Scientist: Our target is the tellurite resistance protein TerB from Pleomorphomonadaceae, possibly just one domain of it, and the binder is a nanobody. Numbering runs sequentially along each chain.
Target sequence: MKTPLTVHEALIYAMVTTSAADHRMKPAEFAKLRALVDLLPVFSGFAGDTMTVANACIETLDRDHGLDTILEAIDLSLPAALKETAYALAVDIAAADVEVPQEELVFLQMMEDRFLIDKLVVAAIERSARIRFRRRPA
Starting nanobody, our first baseline: QVQLQESGGGLVQPGGSLRLSCIASGRRSGIVLMGWFRQVPGKERTFVSGITTPYDSTYYVNSVKGRFTISRDRAKNTVYLQMNSLKPEDTAVYYCAAINYKESKTYWGQGTQVTVSS

In silico complex, binder last:
């Protein structure tokens, strides 16, 4: 794995790793990731290829120590304020699915704990996602 | 396929302690995290604590930090949850879990009841 990551790469890694995955992200999750990269000001000036960065993340995750390695790399590469951004992006990726697998929920808890994110910030991010991704009643 | 067996649950007074154990057997390749979830009747299972393979990085939900400690004995293939300063809200069925992240699969034990009551 390339170390250190750029800020852009670390944010993409957070989103990719959140996906409970075989060797590829689900189409809906990748579409959401791409839309966020194209939309959000934090990605301004990103000149790389989103798929290339995503594939590098997946290759790292597939190694014996992959999950720990990715969490450490993101932790070292992001300033504290952008760790909150990473968490918010990860929540949005998890919310792209109708049902969120336990593995994705565990990864979010690992980010919260590892990055020492304020409980009030976590609650606000999660609440906002629940409101924004609510499906209309049947 | 990994098989998980919990033990150590029981009835304890508020402020008391319990130590949960989870013995893993069978195929363990691909398991990146072992840990504990808990479930109150009528609610979903929620994450409590986890320990990663192979570096033993530990993770806790905020409500248990400072009170619960997760650890592993590699020789016995056993994960422990030391639960101190127990509160009535810790009352739940505690499940050992093993997560294969690559396969997107979580393996569960049968659960052990923890009841915190006077």
């Amino acid at each position: 794995m390339k170390t250190p990551l750029t800020v852009h790469e670390a944010l993409i890694y957070a989103m990719v790793t959140t996906s409970a995955a075989d060797h590829r992200m689900k189409p809906a999750e990748f579409a959401k990731l791409r839309a966020l990269v194209d939309l959000l000001p934090v990605f301004s000036g990103f000149a790389g290829d989103t798929m290339t960065v995503a594939n590098a993340c997946i290759e790292t995750l597939d190694r014996d120590h992959g999950l720990d390695t990715i969490l450490e790399a993101i932790d070292l590469s992001l300033p504290a304020a952008l760790k909150e951004t990473a968490y918010a992006l990860a929540v949005d990726i998890a919310a792209a699915d109708v049902e969120v697998p336990q593995e994705e929920l565990v990864f979010l808890q690992m980010m919260e704990d590892r990055f020492l994110i304020d409980k009030l910030v976590v609650a606000a991010i999660e609440r906002s996602a629940r409101i924004r991704f609510r499906r209309r009643p049947a | 396929q990994v098989q998980l067996q919990e033990s150590g649950g029981g009835l304890v007074q508020p402020g008391g302690s319990l130590r949960l154990s989870c013995i893993a057997s069978g195929r363990r390749s691909g398991i990146v995290l072992m840990g504990w979830f808990r479930q109150v009747p009528g609610k979903e299972r929620t994450f409590v604590s986890g320990i990663t393979t192979p570096y033993d990085s530990t993770y806790y939900v905020n409500s248990v930090k400072g009170r619960f400690t997760i650890s592993r004995d590699r020789a016995k293939n056993t994960v422990y949850l030391q639960m101190n300063s127990l509160k009535p809200e810790d009352t739940a069925v505690y499940y050992c879990a093993a997560i294969n992240y690559k396969e997107s699969k979580t393996y569960w034990g049968q659960g052990t009841q923890v009841t915190v009551s006077s």
What does the site look like?

Colleague: Mostly helices, with a few loop residues at the edge. The target offers a greasy patch, including Leu67, Val106, Phe107 and Met110, ringed by acids such as Asp62, Asp68, Glu103 and Asp113. Arg114 and Lys119 add some positive charge. Everything here, structures and outcomes alike, is computed from predicted complexes judged at the interface; none of it is measured.

Scientist: Start with T52E in CDR2. The binder's Thr52 hydrogen-bonds to target Asp68 and packs against it. What is the binding consequence of this variant?

Colleague: Reduced binding, by prediction, so the baseline stays. The model finds no reliable placement for Glu52. A likely reason is charge: the replacement sets one acid against another, Asp68.

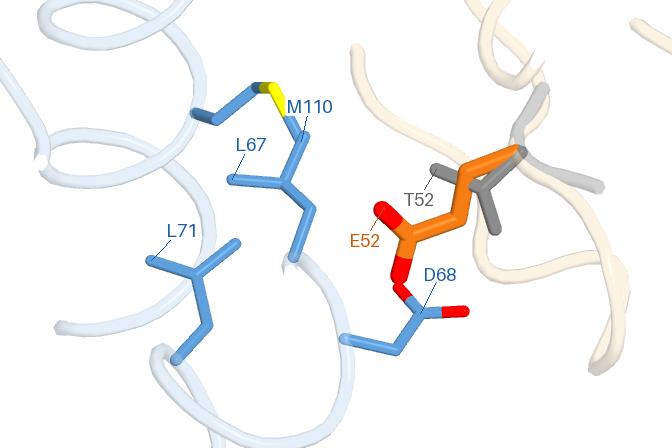
T52E laid onto the earlier design's pose, with the old side chain gray, the new one orange, and target residues Leu67, Asp68, Leu71 and Met110 blue. Throughout, dashed lines are the polar contacts of just the one model drawn; some don't hold up in repeat predictions, and the text doesn't count them.

Scientist: Next, K102N in CDR3. The binder's Lys102 packs against target His23. What affinity change is expected?

Colleague: None to speak of in the predictions, so the baseline is kept. Asn102 still packs on His23, and its backbone now hydrogen-bonds there too. Its side chain reaches the backbone of target Leu61, while the binder's Ser104 comes to rest on Ala21. Perhaps a polar side chain is enough here, without lysine's charge.

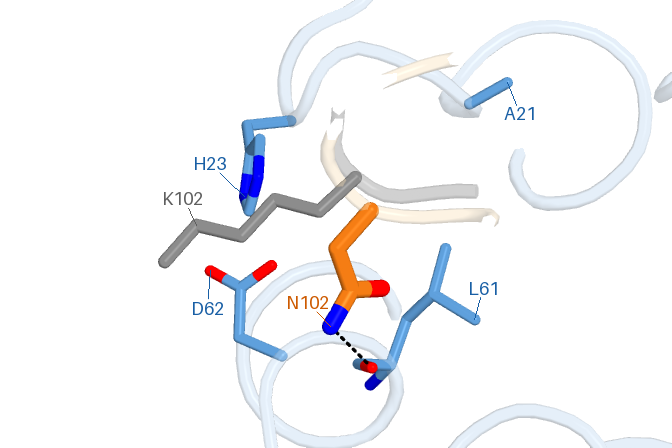
K102N, with target residues Ala21, His23, Leu61 and Asp62.

Scientist: Now Y59G in CDR2. The binder's Tyr59 packs on target Met110, Asp113 and Arg114, and hydrogen-bonds to Arg114. Would you call the result a stronger or weaker binder?

Colleague: Weaker, according to the model, and the baseline is unchanged. No trustworthy pose emerges. Glycine has no side chain to replace the broad aromatic ring, which probably explains the predicted loss.

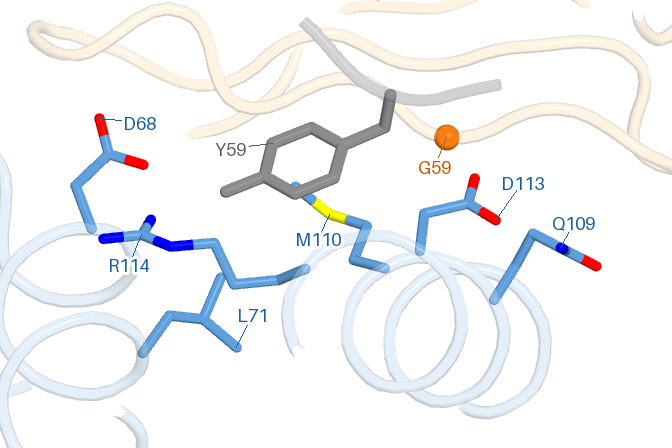
Y59G, with target residues Asp68, Leu71, Gln109, Met110, Asp113 and Arg114.

Scientist: What about Y59T, at the same spot with the same contacts at stake? Threonine at least keeps a hydroxyl. What is the expected outcome?

Colleague: Diminished binding is predicted, so this replacement is dropped as well. Again the pose is unreliable. A hydroxyl on a small side chain doesn't seem to make up for the missing ring.

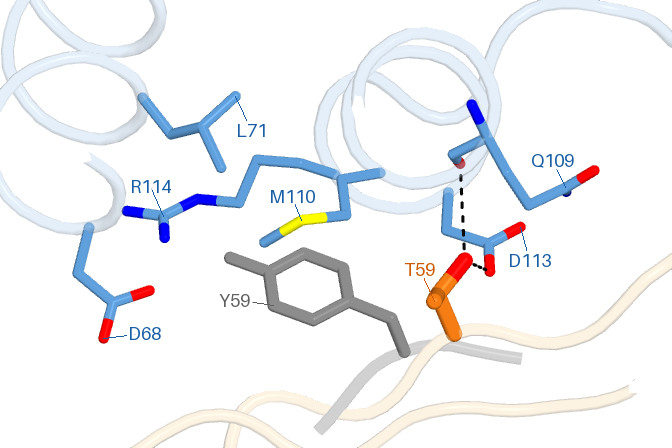
Y59T, with target residues Asp68, Leu71, Gln109, Met110, Asp113 and Arg114.

Scientist: Then T106H in CDR3. The binder's Thr106 hydrogen-bonds to target Glu103 through both its backbone and its side chain. What does the variant do to binding?

Colleague: Binding is predicted to be reduced, and the baseline holds. There is no dependable pose to read contacts from. Histidine is much bulkier than threonine, so it may not fit where Thr106 meets Glu103.

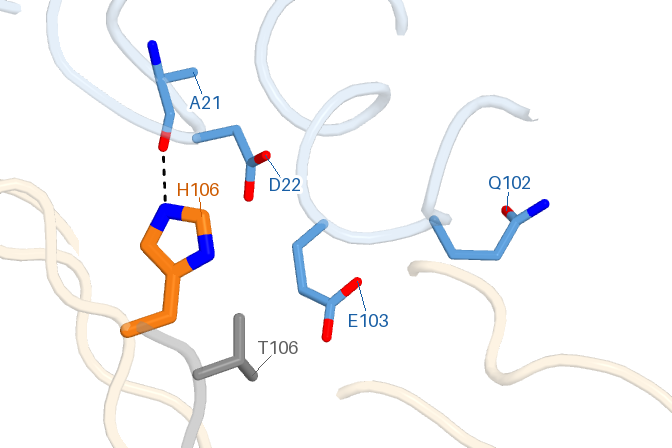
T106H, with target residues Ala21, Asp22, Gln102 and Glu103.

Scientist: Back to Tyr59, with its packing on target Met110, Asp113 and Arg114 and its hydrogen bond to Arg114. Y59D puts an acid near that arginine. Which way should affinity move?

Colleague: A decrease is expected, and the baseline stands. The variant gives no confident placement. Any attraction to Arg114 evidently doesn't rescue it in the model; the aromatic bulk is gone, and Asp113 is a like charge close by.

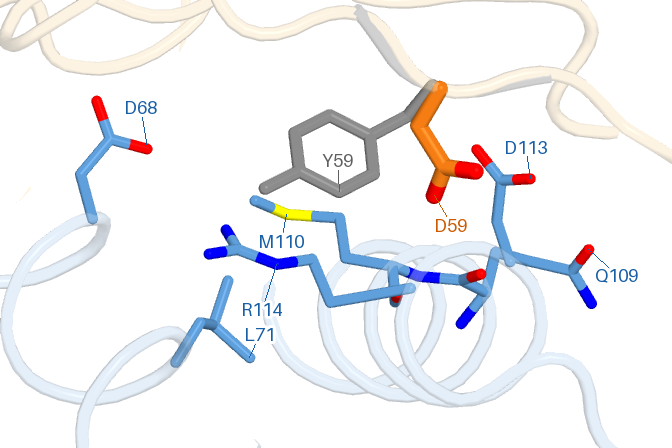
Y59D laid onto the earlier design's pose, with target residues Asp68, Leu71, Gln109, Met110, Asp113 and Arg114.

Scientist: S57N, also in CDR2. The binder's Ser57 only grazes target Asp68. Stronger or weaker?

Colleague: Stronger, as modelled, so S57N is carried into a new baseline. Asn57 now hydrogen-bonds to Asp68, and the binder's Ser104 packs on Ala21. The longer, uncharged polar side chain probably reaches the acid where serine falls short.

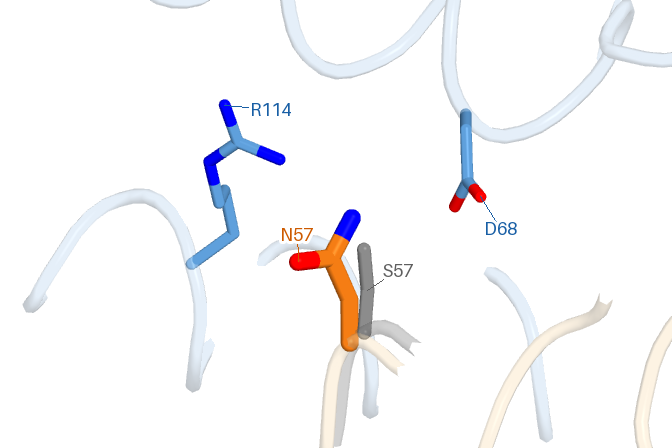
S57N, with target residues Asp68 and Arg114.

Scientist: On that baseline, Y101F in CDR3. The binder's Tyr101 packs on target Thr17 and Glu103, and its side chain hydrogen-bonds to the backbone of Thr17. The replacement removes the hydroxyl. What outcome is expected?

Colleague: The prediction is improved binding, and Y101F joins the baseline. Phe101 gives up Thr17, keeps its packing on Glu103 and gains Phe107. A ring without a hydroxyl likely suits this greasy surface better.

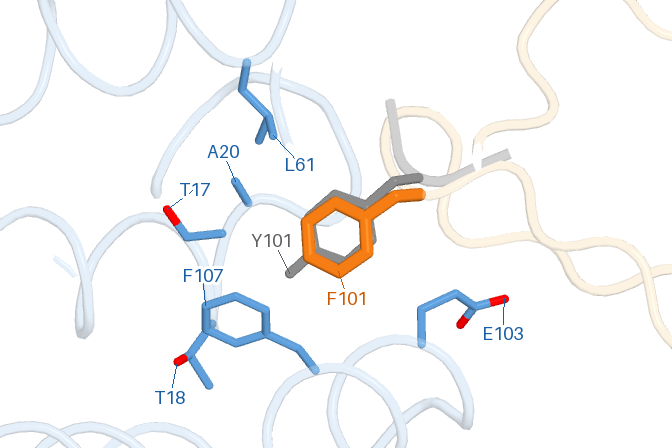
Y101F, with target residues Thr17, Thr18, Ala20, Leu61, Glu103 and Phe107.

Scientist: L33Q in CDR1. The binder's Leu33 packs on target Met110. What is the consequence?

Colleague: Much reduced binding, by prediction, and the baseline is kept. The pose is no longer reliable. Glutamine is polar, and it probably pays a price for being placed against a greasy methionine.

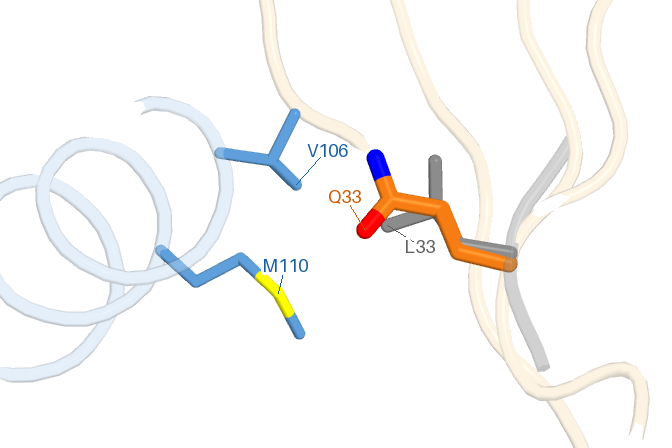
L33Q, with target residues Val106 and Met110.

Scientist: S104N in CDR3. In the current baseline, the binder's Ser104 packs on target Ala21 and hydrogen-bonds to Glu103. Any affinity change?

Colleague: None to speak of is predicted, so Ser104 stays. Asn104 packs on both Ala21 and Glu103 but loses the hydrogen bond, while the binder's Phe101 picks up packing on Val106. Those changes may simply offset each other.

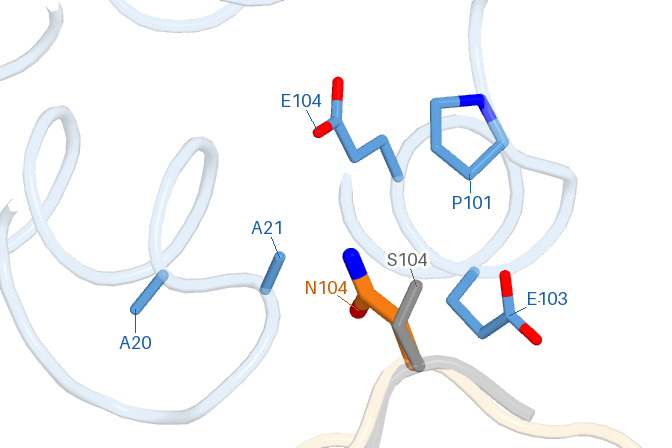
S104N, with target residues Ala20, Ala21, Pro101, Glu103 and Glu104.

Scientist: E103I, also CDR3. This is the binder's own Glu103, not the target's, and it has no steady contact with the target. Stronger or weaker?

Colleague: Stronger, the predictions say, and E103I enters the baseline. Ile103 makes no steady contact either, so the contacts don't explain the gain. Removing a negative charge near an acid-rich surface may help.

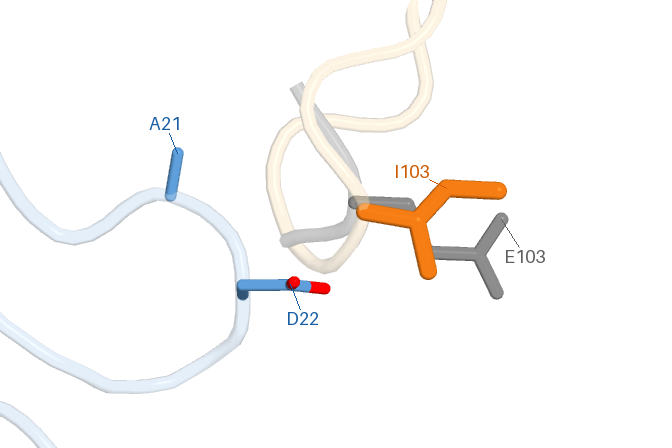
E103I, with target residues Ala21 and Asp22.

Scientist: P54G in CDR2. The binder's Pro54 packs on target His65, and glycine would strip that side chain away. What is the likely outcome?

Colleague: Improved binding is predicted, and by a large margin, so P54G is carried forward. Yet Gly54 only brushes His65 and Asp68. The local contacts don't account for the gain.

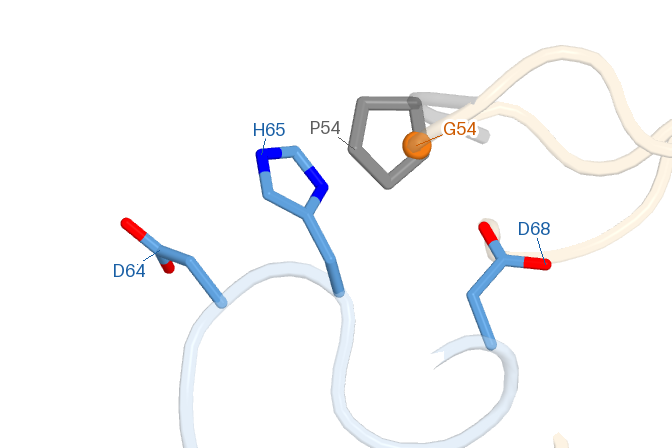
P54G, with target residues Asp64, His65 and Asp68.

Scientist: I99L in CDR3. The binder's Ile99 packs on target Glu103 and Val106. What happens to binding?

Colleague: It is predicted to be essentially unaltered, so Ile99 remains. Leu99 packs on the same two residues, though the binder's Lys102 loses a backbone-to-backbone hydrogen bond with Asp22. The two side chains are alike in size and greasiness, which fits the result.

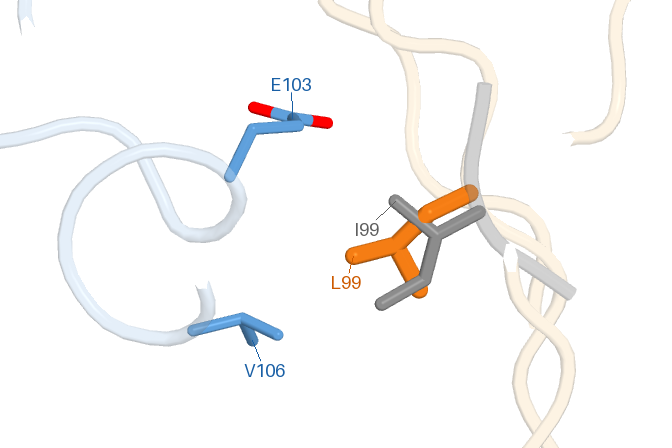
I99L, with target residues Glu103 and Val106.

Scientist: M34L in CDR1. The binder's Met34 has no steady contact with the target. What affinity change would you expect?

Colleague: No real change in the model, and the baseline stays put. Leu34 makes no steady contact with the target either. One greasy side chain replaces another, so a neutral result is unsurprising.

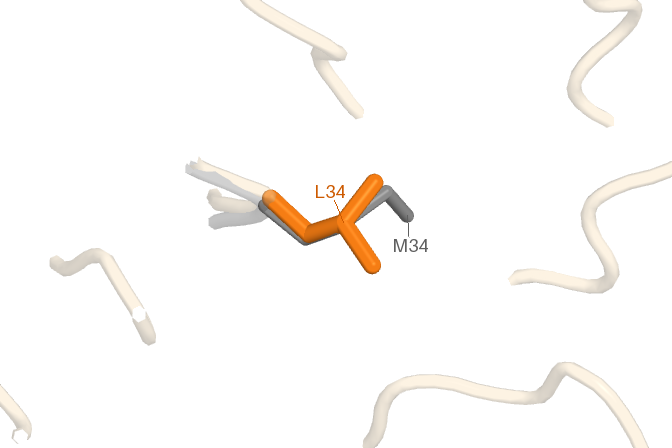
M34L, with no target residue close enough to be drawn.

Scientist: K102R, returning to CDR3. The binder's Lys102 now shares a backbone-to-backbone hydrogen bond with target Asp22 and packs on His23. Stronger or weaker?

Colleague: Neither; it is predicted to be comparable, so Lys102 stays. Arg102 packs on His23, hydrogen-bonds to it and forms a salt bridge with Asp62, but the Asp22 link is gone. The new contacts may only balance that loss.

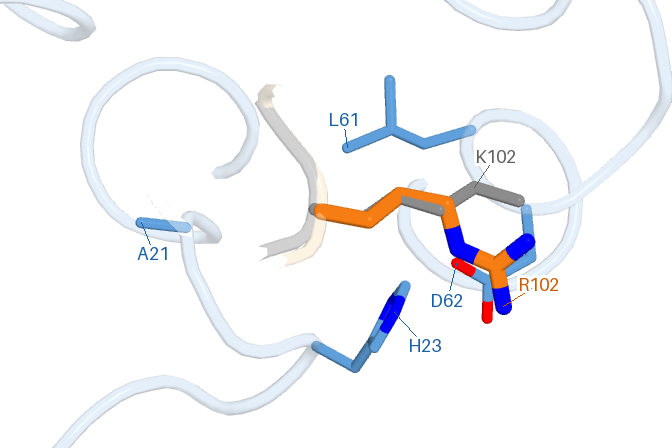
K102R, with target residues Ala21, His23, Leu61 and Asp62.

Scientist: V32D in CDR1. The binder's Val32 just grazes target Leu67, and this replacement brings in a charge. What is the expected outcome?

Colleague: The model predicts improved binding, and V32D joins the baseline. Asp32 packs on Leu67. Elsewhere on the binder, Phe101 packs on Phe107, Lys102 on Leu61 and Ile103 on His23. An acid against leucine isn't an obvious gain, so the cause stays open.

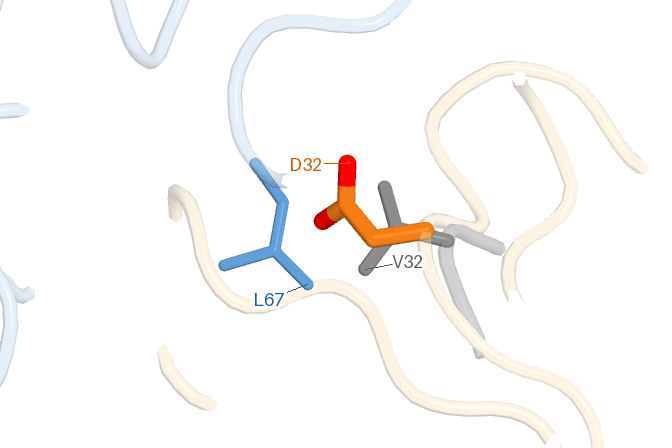
V32D, with target residue Leu67.

Scientist: So which design is the overall best?

Colleague: This latest baseline, carrying V32D, P54G, S57N, Y101F and E103I. It is predicted to bind far better than the start, with a confident modelled interface.
Final design: QVQLQESGGGLVQPGGSLRLSCIASGRRSGIDLMGWFRQVPGKERTFVSGITTGYDNTYYVNSVKGRFTISRDRAKNTVYLQMNSLKPEDTAVYYCAAINFKISKTYWGQGTQVTVSS

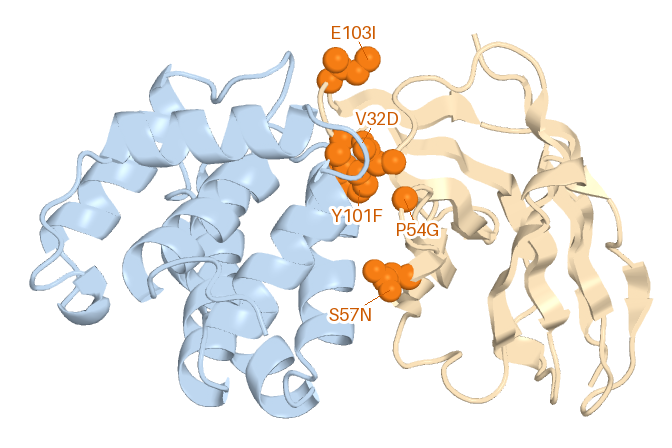
The whole final complex, target pale blue and binder pale orange, with the side chains that differ from the start as orange spheres.

Scientist: What does this target want from a binder?

Colleague: The predictions favor a greasy core with neutral polar groups around it. Keep Tyr59 against Met110, Asp113 and Arg114, since glycine, threonine and aspartate are all predicted to do worse there. Keep Leu33 on Met110 and avoid polar glutamine. Position 99 accepts isoleucine or leucine, and position 101 prefers phenylalanine to tyrosine.

Facing the target's acids, Thr52 and Asn57 both hydrogen-bond to Asp68, and Thr106 does the same with Glu103. Avoid glutamate at 52 and histidine at 106. Lys65 forms a salt bridge with Asp113, though no variant tests it.

Scientist: And where is there freedom, or doubt?

Colleague: Position 102 tolerates lysine, asparagine or arginine, 104 takes serine or asparagine, and 34 takes methionine or leucine. Glycine at 54, isoleucine at 103 and aspartate at 32 are each favored on their own, but for reasons the contacts leave unclear. Asp32 also warns against a blanket ban on acids: where the charge sits seems to matter. Whether any of these designs really binds remains unknown.